The target is an anti-sigma factor antagonist from Deinococcus.

Target sequence: MNRPPVDLNIEQRGTDAARSIHLSGRLDAHQVPAFLGAAQPLAPHTTLDLAGVTFMDSSGLAALVKLVRSAREQAASVEIVNVQDAVRLAMEITGLYAVLPIRTA

Starting nanobody, numbered sequentially along its chain: QVQLVESGGGSVQAGGSLRLSCAASGSTLSNYLVGWFRQAPGKEREGVAALNAVDGKTYYANSVKGRFTVSLDNAKNTVYLQMNSLKPEDTALYYCAAIPVKNLLKVFLGEFDYWGQGTQVTVSA

Backbone model:
Amino acid sequence: MNRPPVDLNIEQRGTDAARSIHLSGRLDAHQVPAFLGAAQPLAPHTTLDLAGVTFMDSSGLAALVKLVRSAREQAASVEIVNVQDAVRLAMEITGLYAVLPIRTA
Amino acid sequence: QVQLVESGGGSVQAGGSLRLSCAASGSTLSNYLVGWFRQAPGKEREGVAALNAVDGKTYYANSVKGRFTVSLDNAKNTVYLQMNSLKPEDTALYYCAAIPVKNLLKVFLGEFDYWGQGTQVTVSA
């Protein structure tokens, strides 16, 4: 009865029209299904707050891209805020920083 | 096939400088993204800097911005990491890694294709 450690906490706030999703921990391949399950179906306006995300691998990055693409297909908006340095670096290196809707302070 | 060999590590006092080299063989780096990573004992490996050899863009972790510079010498097929104003916190095993730039959008499926074996940097107070 050994469960993998849960390295991602997901908190949601707001309304049916404007939702914020606060992540903390690791967004990796193991955590992606929980992330997408919590984020979908998308609200018309969604803010992804990554202030607590200390690690993200290629699966986590792919999940963000898929969610943003889904929002565009539905004429919804997604903003990504509070990206920490290690995640920012990975996004910049892969070219995703420029194409993701990241809002800086 | 690309083989990467790091060199230039060593011991230095805080405030000092070192230049790491990542010499590549088997293929030119001109179509690659080359990244520098580091790992201190008991810590996860972290990205430090990267250079896209196709467009010349460079990328840095915030902890090293203004102190480290990555560059490419195409004639020598070698990427350098110039490390200035070194701090004890920079002590780590430093690796270079390379991936073809055409594969950057696929990096989410894996990791860099080629890795060096690492060179030790030790910064004493």

All structures and outcomes here are computed, and each verdict rests on a predicted interface score rather than a measured affinity.

The first mutant carries L33D in the binder's CDR1, where leucine rests against target Ile93. It is far inferior to the starting design by the score, so the start remains the incumbent, the best design so far. No reliable bound arrangement emerges. The likely problem is that a carboxylate placed against isoleucine must shed water without gaining a polar partner.

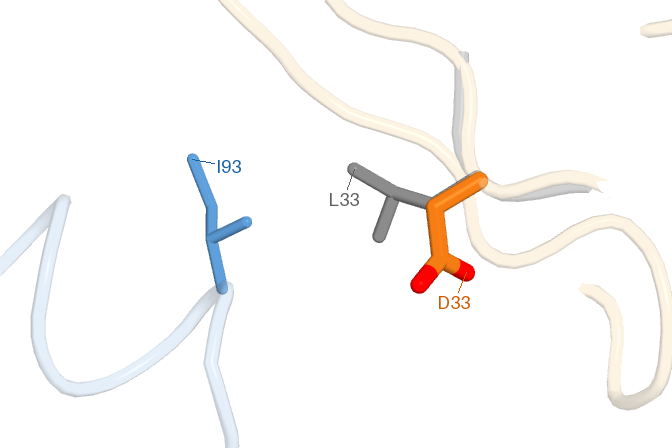
L33D laid onto the earlier design's pose beside target Ile93, with the old side chain gray, the new one orange and the target blue. The close-ups each come from a single predicted structure, whose polar contacts are dashed; the discussion ignores those that don't recur across predictions.

F108M+L109M changes two CDR3 residues that hydrogen-bond through their backbones to target Ser58. Phe108 also touches target Ser58 and Ala62 and shares a backbone hydrogen bond with Ser59. The pair is predicted to strengthen binding and becomes the incumbent. Met108 now lies among target Met56, Asp57, Leu61, Ala90 and Thr94, while Met109 meets target Phe55. Flexible methionine may enter this largely nonpolar pocket more easily than a rigid ring, although neither substitution can be credited alone.

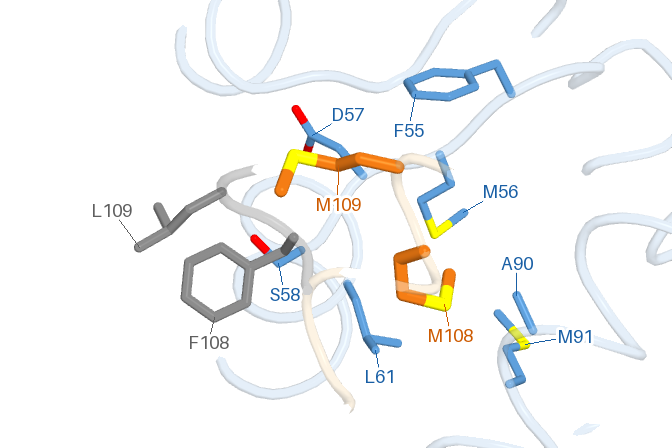
F108M+L109M, with the old binder laid onto the new pose, near target Phe55, Met56, Asp57, Ser58, Leu61, Ala90 and Met91.

L104I alters a CDR3 leucine that only grazes target Ile93 and Thr94. This mutant is superior by the score, and the substitution is kept. Ile104 sits against both residues. Moving the branch closer to the backbone probably improves the fit to the target helix without adding volume.

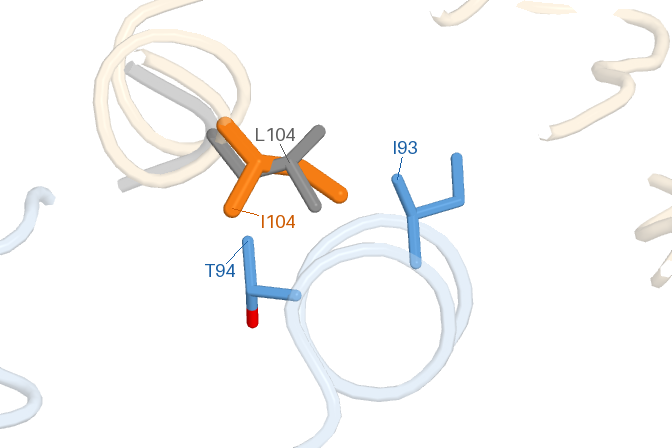
L104I beside target Ile93 and Thr94.

L33I makes the same exchange in CDR1, at the leucine touching target Ile93. Predicted binding is essentially unchanged, and the incumbent keeps Leu33. Isoleucine preserves the contact, suggesting that this position accepts either branching pattern in a hydrocarbon of this size.

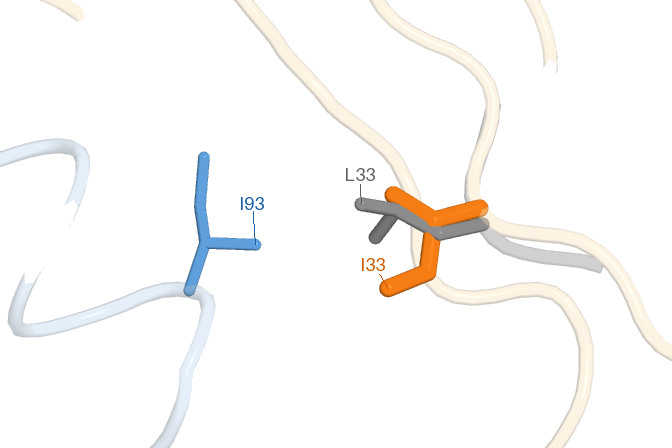
L33I beside target Ile93.

In V107P, proline replaces a CDR3 valine that contacts target Ile93 in the incumbent. The mutant is inferior by the score. Pro107 merely brushes target Ser58 and Ser59. Binder Ile104 also loses target Ile93, and binder Met108 loses target Met91 and Thr94. Proline restricts the backbone, so it plausibly reshapes the loop and displaces its neighbours.

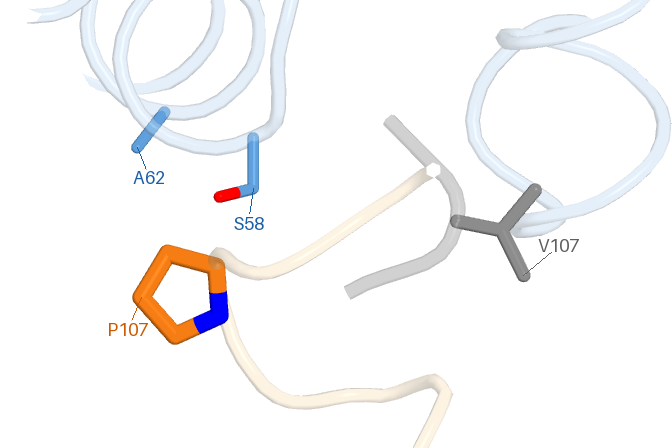
V107P, with the old binder laid onto the new pose, near target Ser58 and Ala62.

L105K puts a positive charge where a CDR3 leucine leans on target Thr94. By the score the two designs are about level, and Leu105 stays. Lysine makes only glancing contact with that threonine. The leucine contact may contribute little, and lysine's long chain may let its charge remain in water.

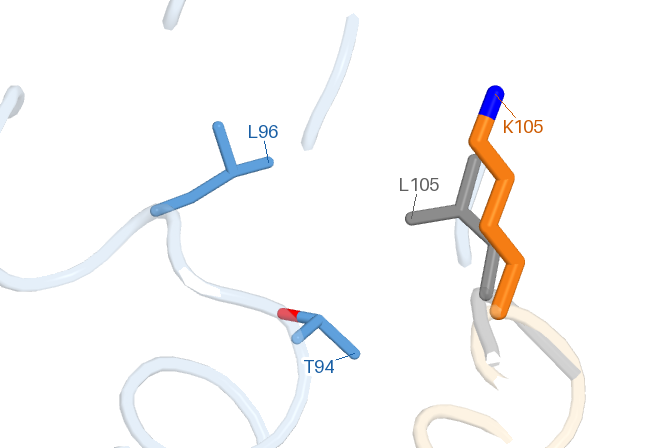
L105K near target Thr94 and Leu96.

L33F+M108V enlarges one side chain and shortens another. Binder Leu33 touches target Ile93, while the incumbent's Met108 reaches target Met56, Asp57, Leu61, Ala90, Met91 and Thr94. The combination is predicted to weaken binding greatly and is dropped. The binder cannot be placed with confidence. Phenylalanine may crowd its site, valine may leave the pocket unfilled, or both; this mutant cannot separate the two effects.

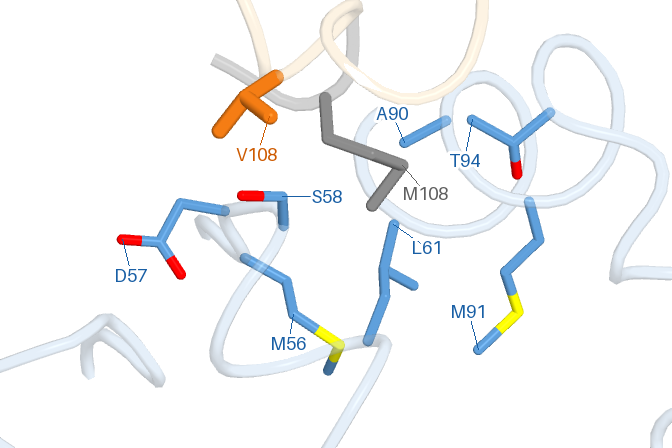
M108V among target Met56, Asp57, Ser58, Leu61, Ala90, Met91 and Thr94.

M109G removes a CDR3 side chain that lies against target Phe55 and Asp57. The result is far superior by the score and becomes the incumbent. Gly109 hardly reaches target Phe55, Met56 and Asp57, but binder Met108 gains a contact with target Ser58. Glycine's small size and backbone freedom probably help the loop seat its neighbour. A side chain can touch the target and still cost more than it contributes.

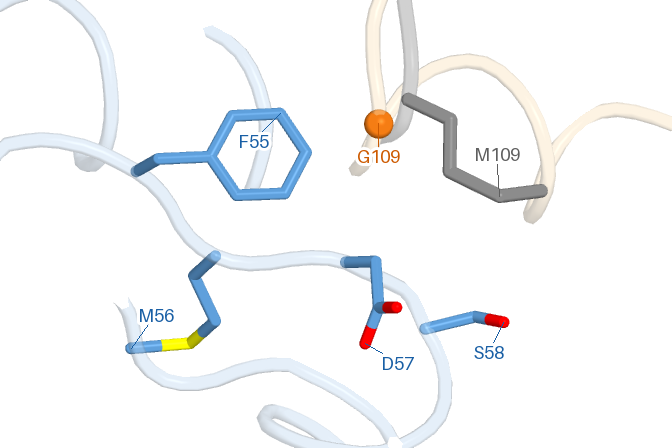
M109G near target Phe55, Met56, Asp57 and Ser58.

Y59W+V107R changes the CDR2 tyrosine lying on target Glu92 and Ile93, along with the CDR3 valine that touches the same isoleucine. A large loss of binding is predicted, so neither is kept. There is no dependable model of the complex. A charge beside target Ile93 or a bulkier ring against the helix could each be responsible.

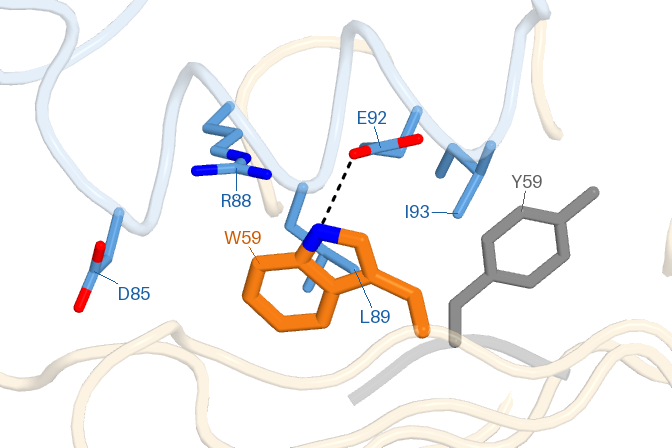
Y59W near target Asp85, Arg88, Leu89, Glu92 and Ile93.

G109P replaces the glycine that skims target Phe55, Met56 and Asp57. This mutant is far inferior by the score. Pro109 keeps only a faint contact with target Phe55, binder Met108 loses target Met91, and binder Glu111 comes close to the similarly charged target Asp57. A constrained backbone likely forces a loop shape with poorer packing and some electrostatic repulsion.

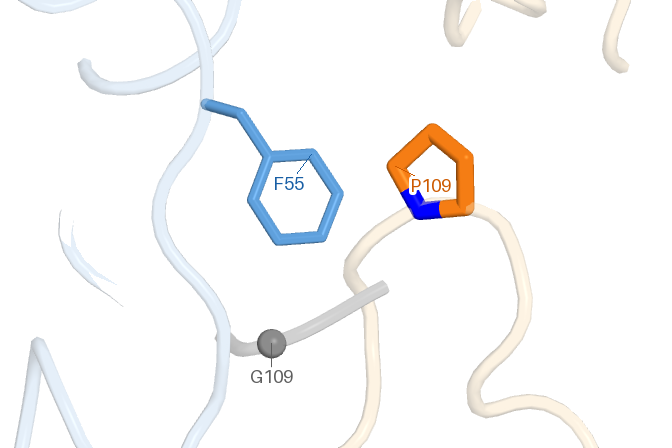
G109P, with the old binder laid onto the new pose, beside target Phe55.

L33I+G109F combines a substitution at the leucine facing target Ile93 with one at the glycine near target Phe55, Met56 and Asp57. It is predicted to weaken binding sharply, and the incumbent stands. Ile33 retains its contact and Phe109 meets target Asp57 and Ser58, but binder Met108 loses target Met56 and Asp57, and binder Ile104 loses target Ile93. Because L33I alone makes little difference in an earlier incumbent, the likelier cause is the phenylalanine, whose bulk may push CDR3 out of place.

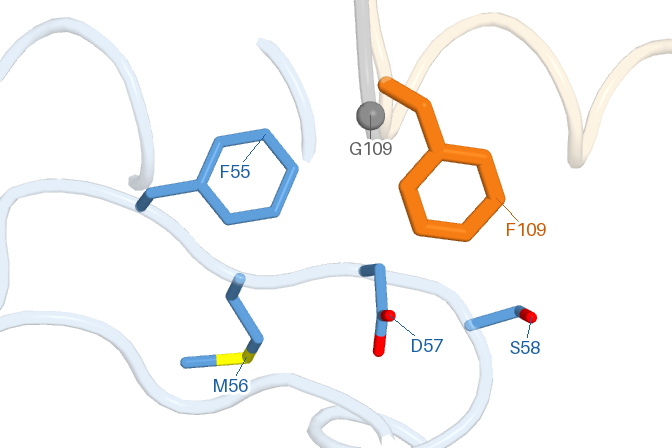
G109F near target Phe55, Met56, Asp57 and Ser58.

Y59P exchanges the CDR2 ring that covers target Glu92 and Ile93 for proline. By the score it is inferior, and Tyr59 is retained. Pro59 touches target Leu89 and Ile93 but no longer Glu92. The cost may come from losing the broad aromatic surface, or from proline disturbing the local backbone.

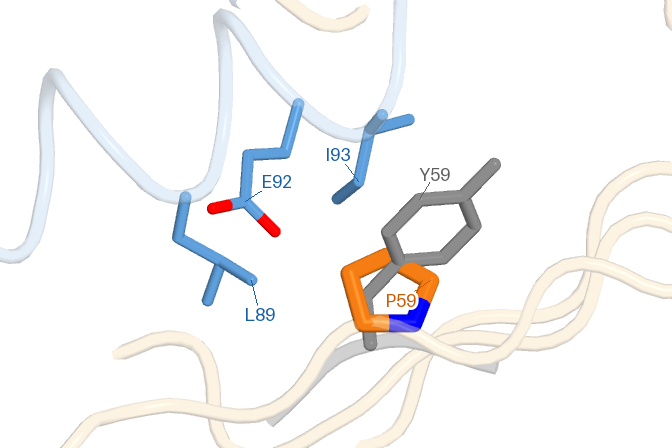
Y59P near target Leu89, Glu92 and Ile93.

A50D introduces an acid at a small CDR2 residue in contact with target Ile93. Binding is predicted to be much weaker, and the substitution is discarded. The prediction settles on no trustworthy pose. As at binder position 33, the probable explanation is the cost of burying a charge against this isoleucine, perhaps with added crowding.

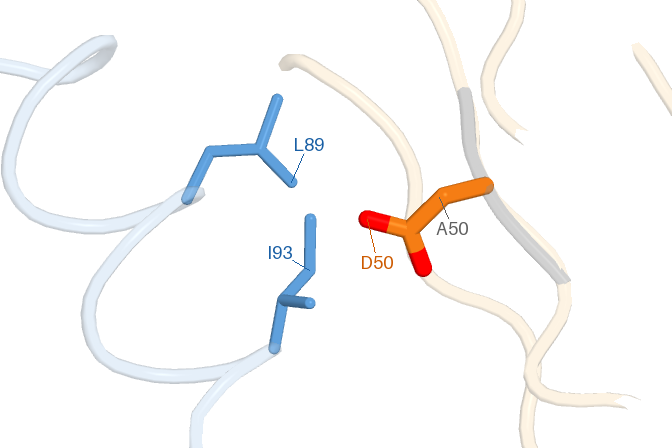
A50D laid onto the earlier design's pose near target Leu89 and Ile93.

M108Y+G109V alters adjacent CDR3 positions. Met108 contacts target Met56, Asp57, Ser58, Leu61, Ala90, Met91 and Thr94, whereas Gly109 sits lightly by target Phe55, Met56 and Asp57. The mutant is far inferior by the score and is not carried forward. The binder shifts: Tyr108 retains only target Asp57 and Ala90, Val109 grazes target Phe55, and binder Leu105 leaves target Thr94. Tyrosine may fit the pocket poorly and valine may stiffen or crowd the loop, but their shares are unknown.

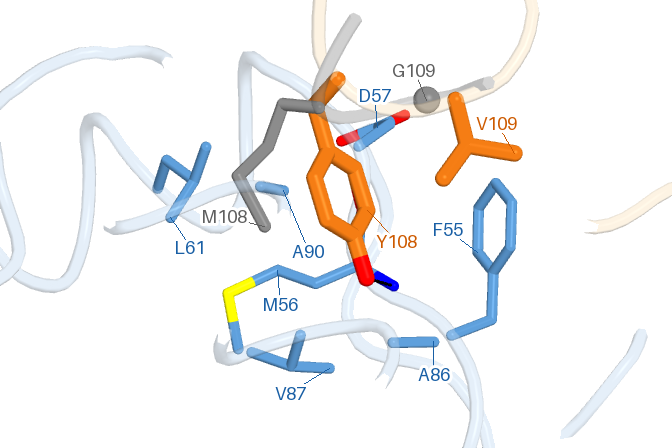
M108Y+G109V near target Phe55, Met56, Asp57, Leu61, Ala86, Val87 and Ala90.

V107N swaps the valine on target Ile93 for an amide of similar size. It is predicted to weaken binding substantially, so valine stays. No convincing complex is modelled. Polarity is a plausible cause, since an isoleucine side chain cannot replace the hydrogen bonds that asparagine makes with water.

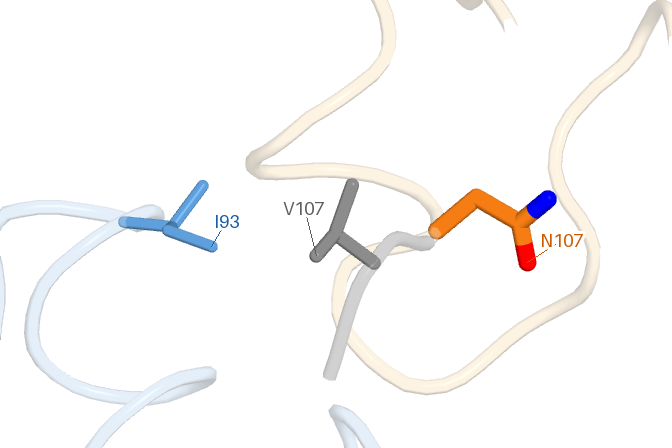
V107N laid onto the earlier design's pose beside target Ile93.

I104V+L105P changes the CDR3 isoleucine touching target Ile93 and Thr94 and the leucine touching target Thr94. The pair is inferior by the score and is set aside. Val104 keeps both contacts, while Pro105 scarcely meets target Ser58 and Thr94. Since lysine at binder position 105 also loosens the threonine contact at no evident cost, that loss is an unlikely explanation. Proline's rigidity or valine's smaller volume could matter instead.

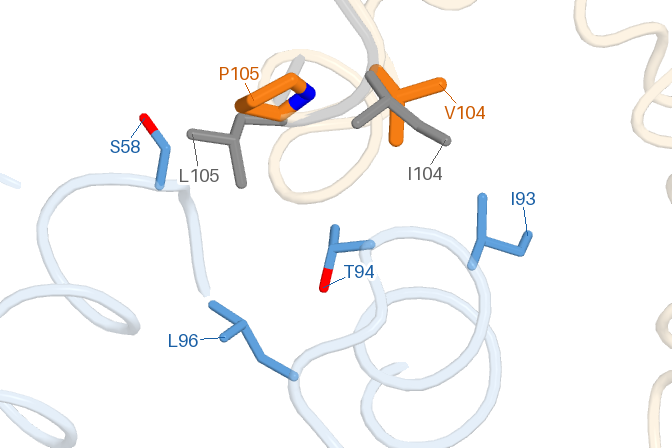
I104V+L105P near target Ser58, Ile93, Thr94 and Leu96.

V107Y places an aromatic ring where binder valine meets target Ile93. The substitution is predicted to weaken binding, leaving the incumbent unchanged. Tyr107 reaches target Ala90 as well as Ile93, but binder Met108 loses target Met91. The ring seems to preserve nonpolar contact while unsettling the neighbouring methionine.

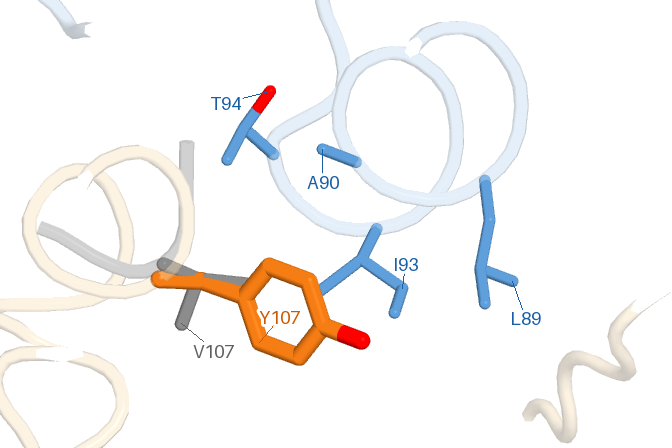
V107Y near target Leu89, Ala90, Ile93 and Thr94.

The best design overall carries L104I+F108M+L109G relative to the start. It is far superior to the starting nanobody by the score, and its interface is predicted with confidence.

Final sequence: QVQLVESGGGSVQAGGSLRLSCAASGSTLSNYLVGWFRQAPGKEREGVAALNAVDGKTYYANSVKGRFTVSLDNAKNTVYLQMNSLKPEDTALYYCAAIPVKNILKVMGGEFDYWGQGTQVTVSA

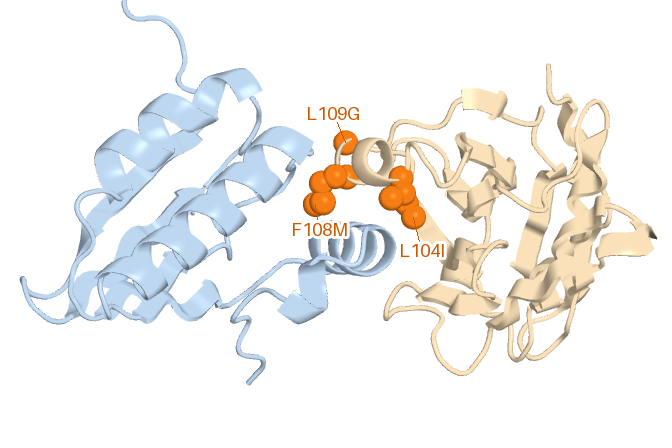
The whole final complex, with the target pale blue, the binder pale orange and the side chains that differ from the start shown as orange spheres.

The predictions favor a binder that surrounds target Ile93 with nonpolar surface. On the binder, that means leucine or isoleucine at 33, a small alanine at 50, the ring of Tyr59, isoleucine at 104 and a compact valine at 107. Position 105 is more permissive, accepting lysine about as well as leucine.

They also favor a long, flexible methionine at binder position 108, reaching between the target's Met56 to Leu61 segment and the helix bearing Ala90, Met91 and Thr94. Beside it, glycine is preferred at 109, apparently because it gives the loop room and freedom. In the framework, the backbone of Tyr60 hydrogen-bonds to target Arg88 and Asn62 to target Asp85, while binder Lys65 sits near the like charge of target Arg88; no mutant tests these positions.

The predictions disfavor acids at binder positions 33 and 50, a polar amide or a large ring at 107, bulk at 109, and proline at 59, 107 or 109. Valine and tyrosine at 108 also fare poorly, though each appears only alongside another substitution. Within CDR3, an added contact is not favored when it comes at the expense of Met108's fit.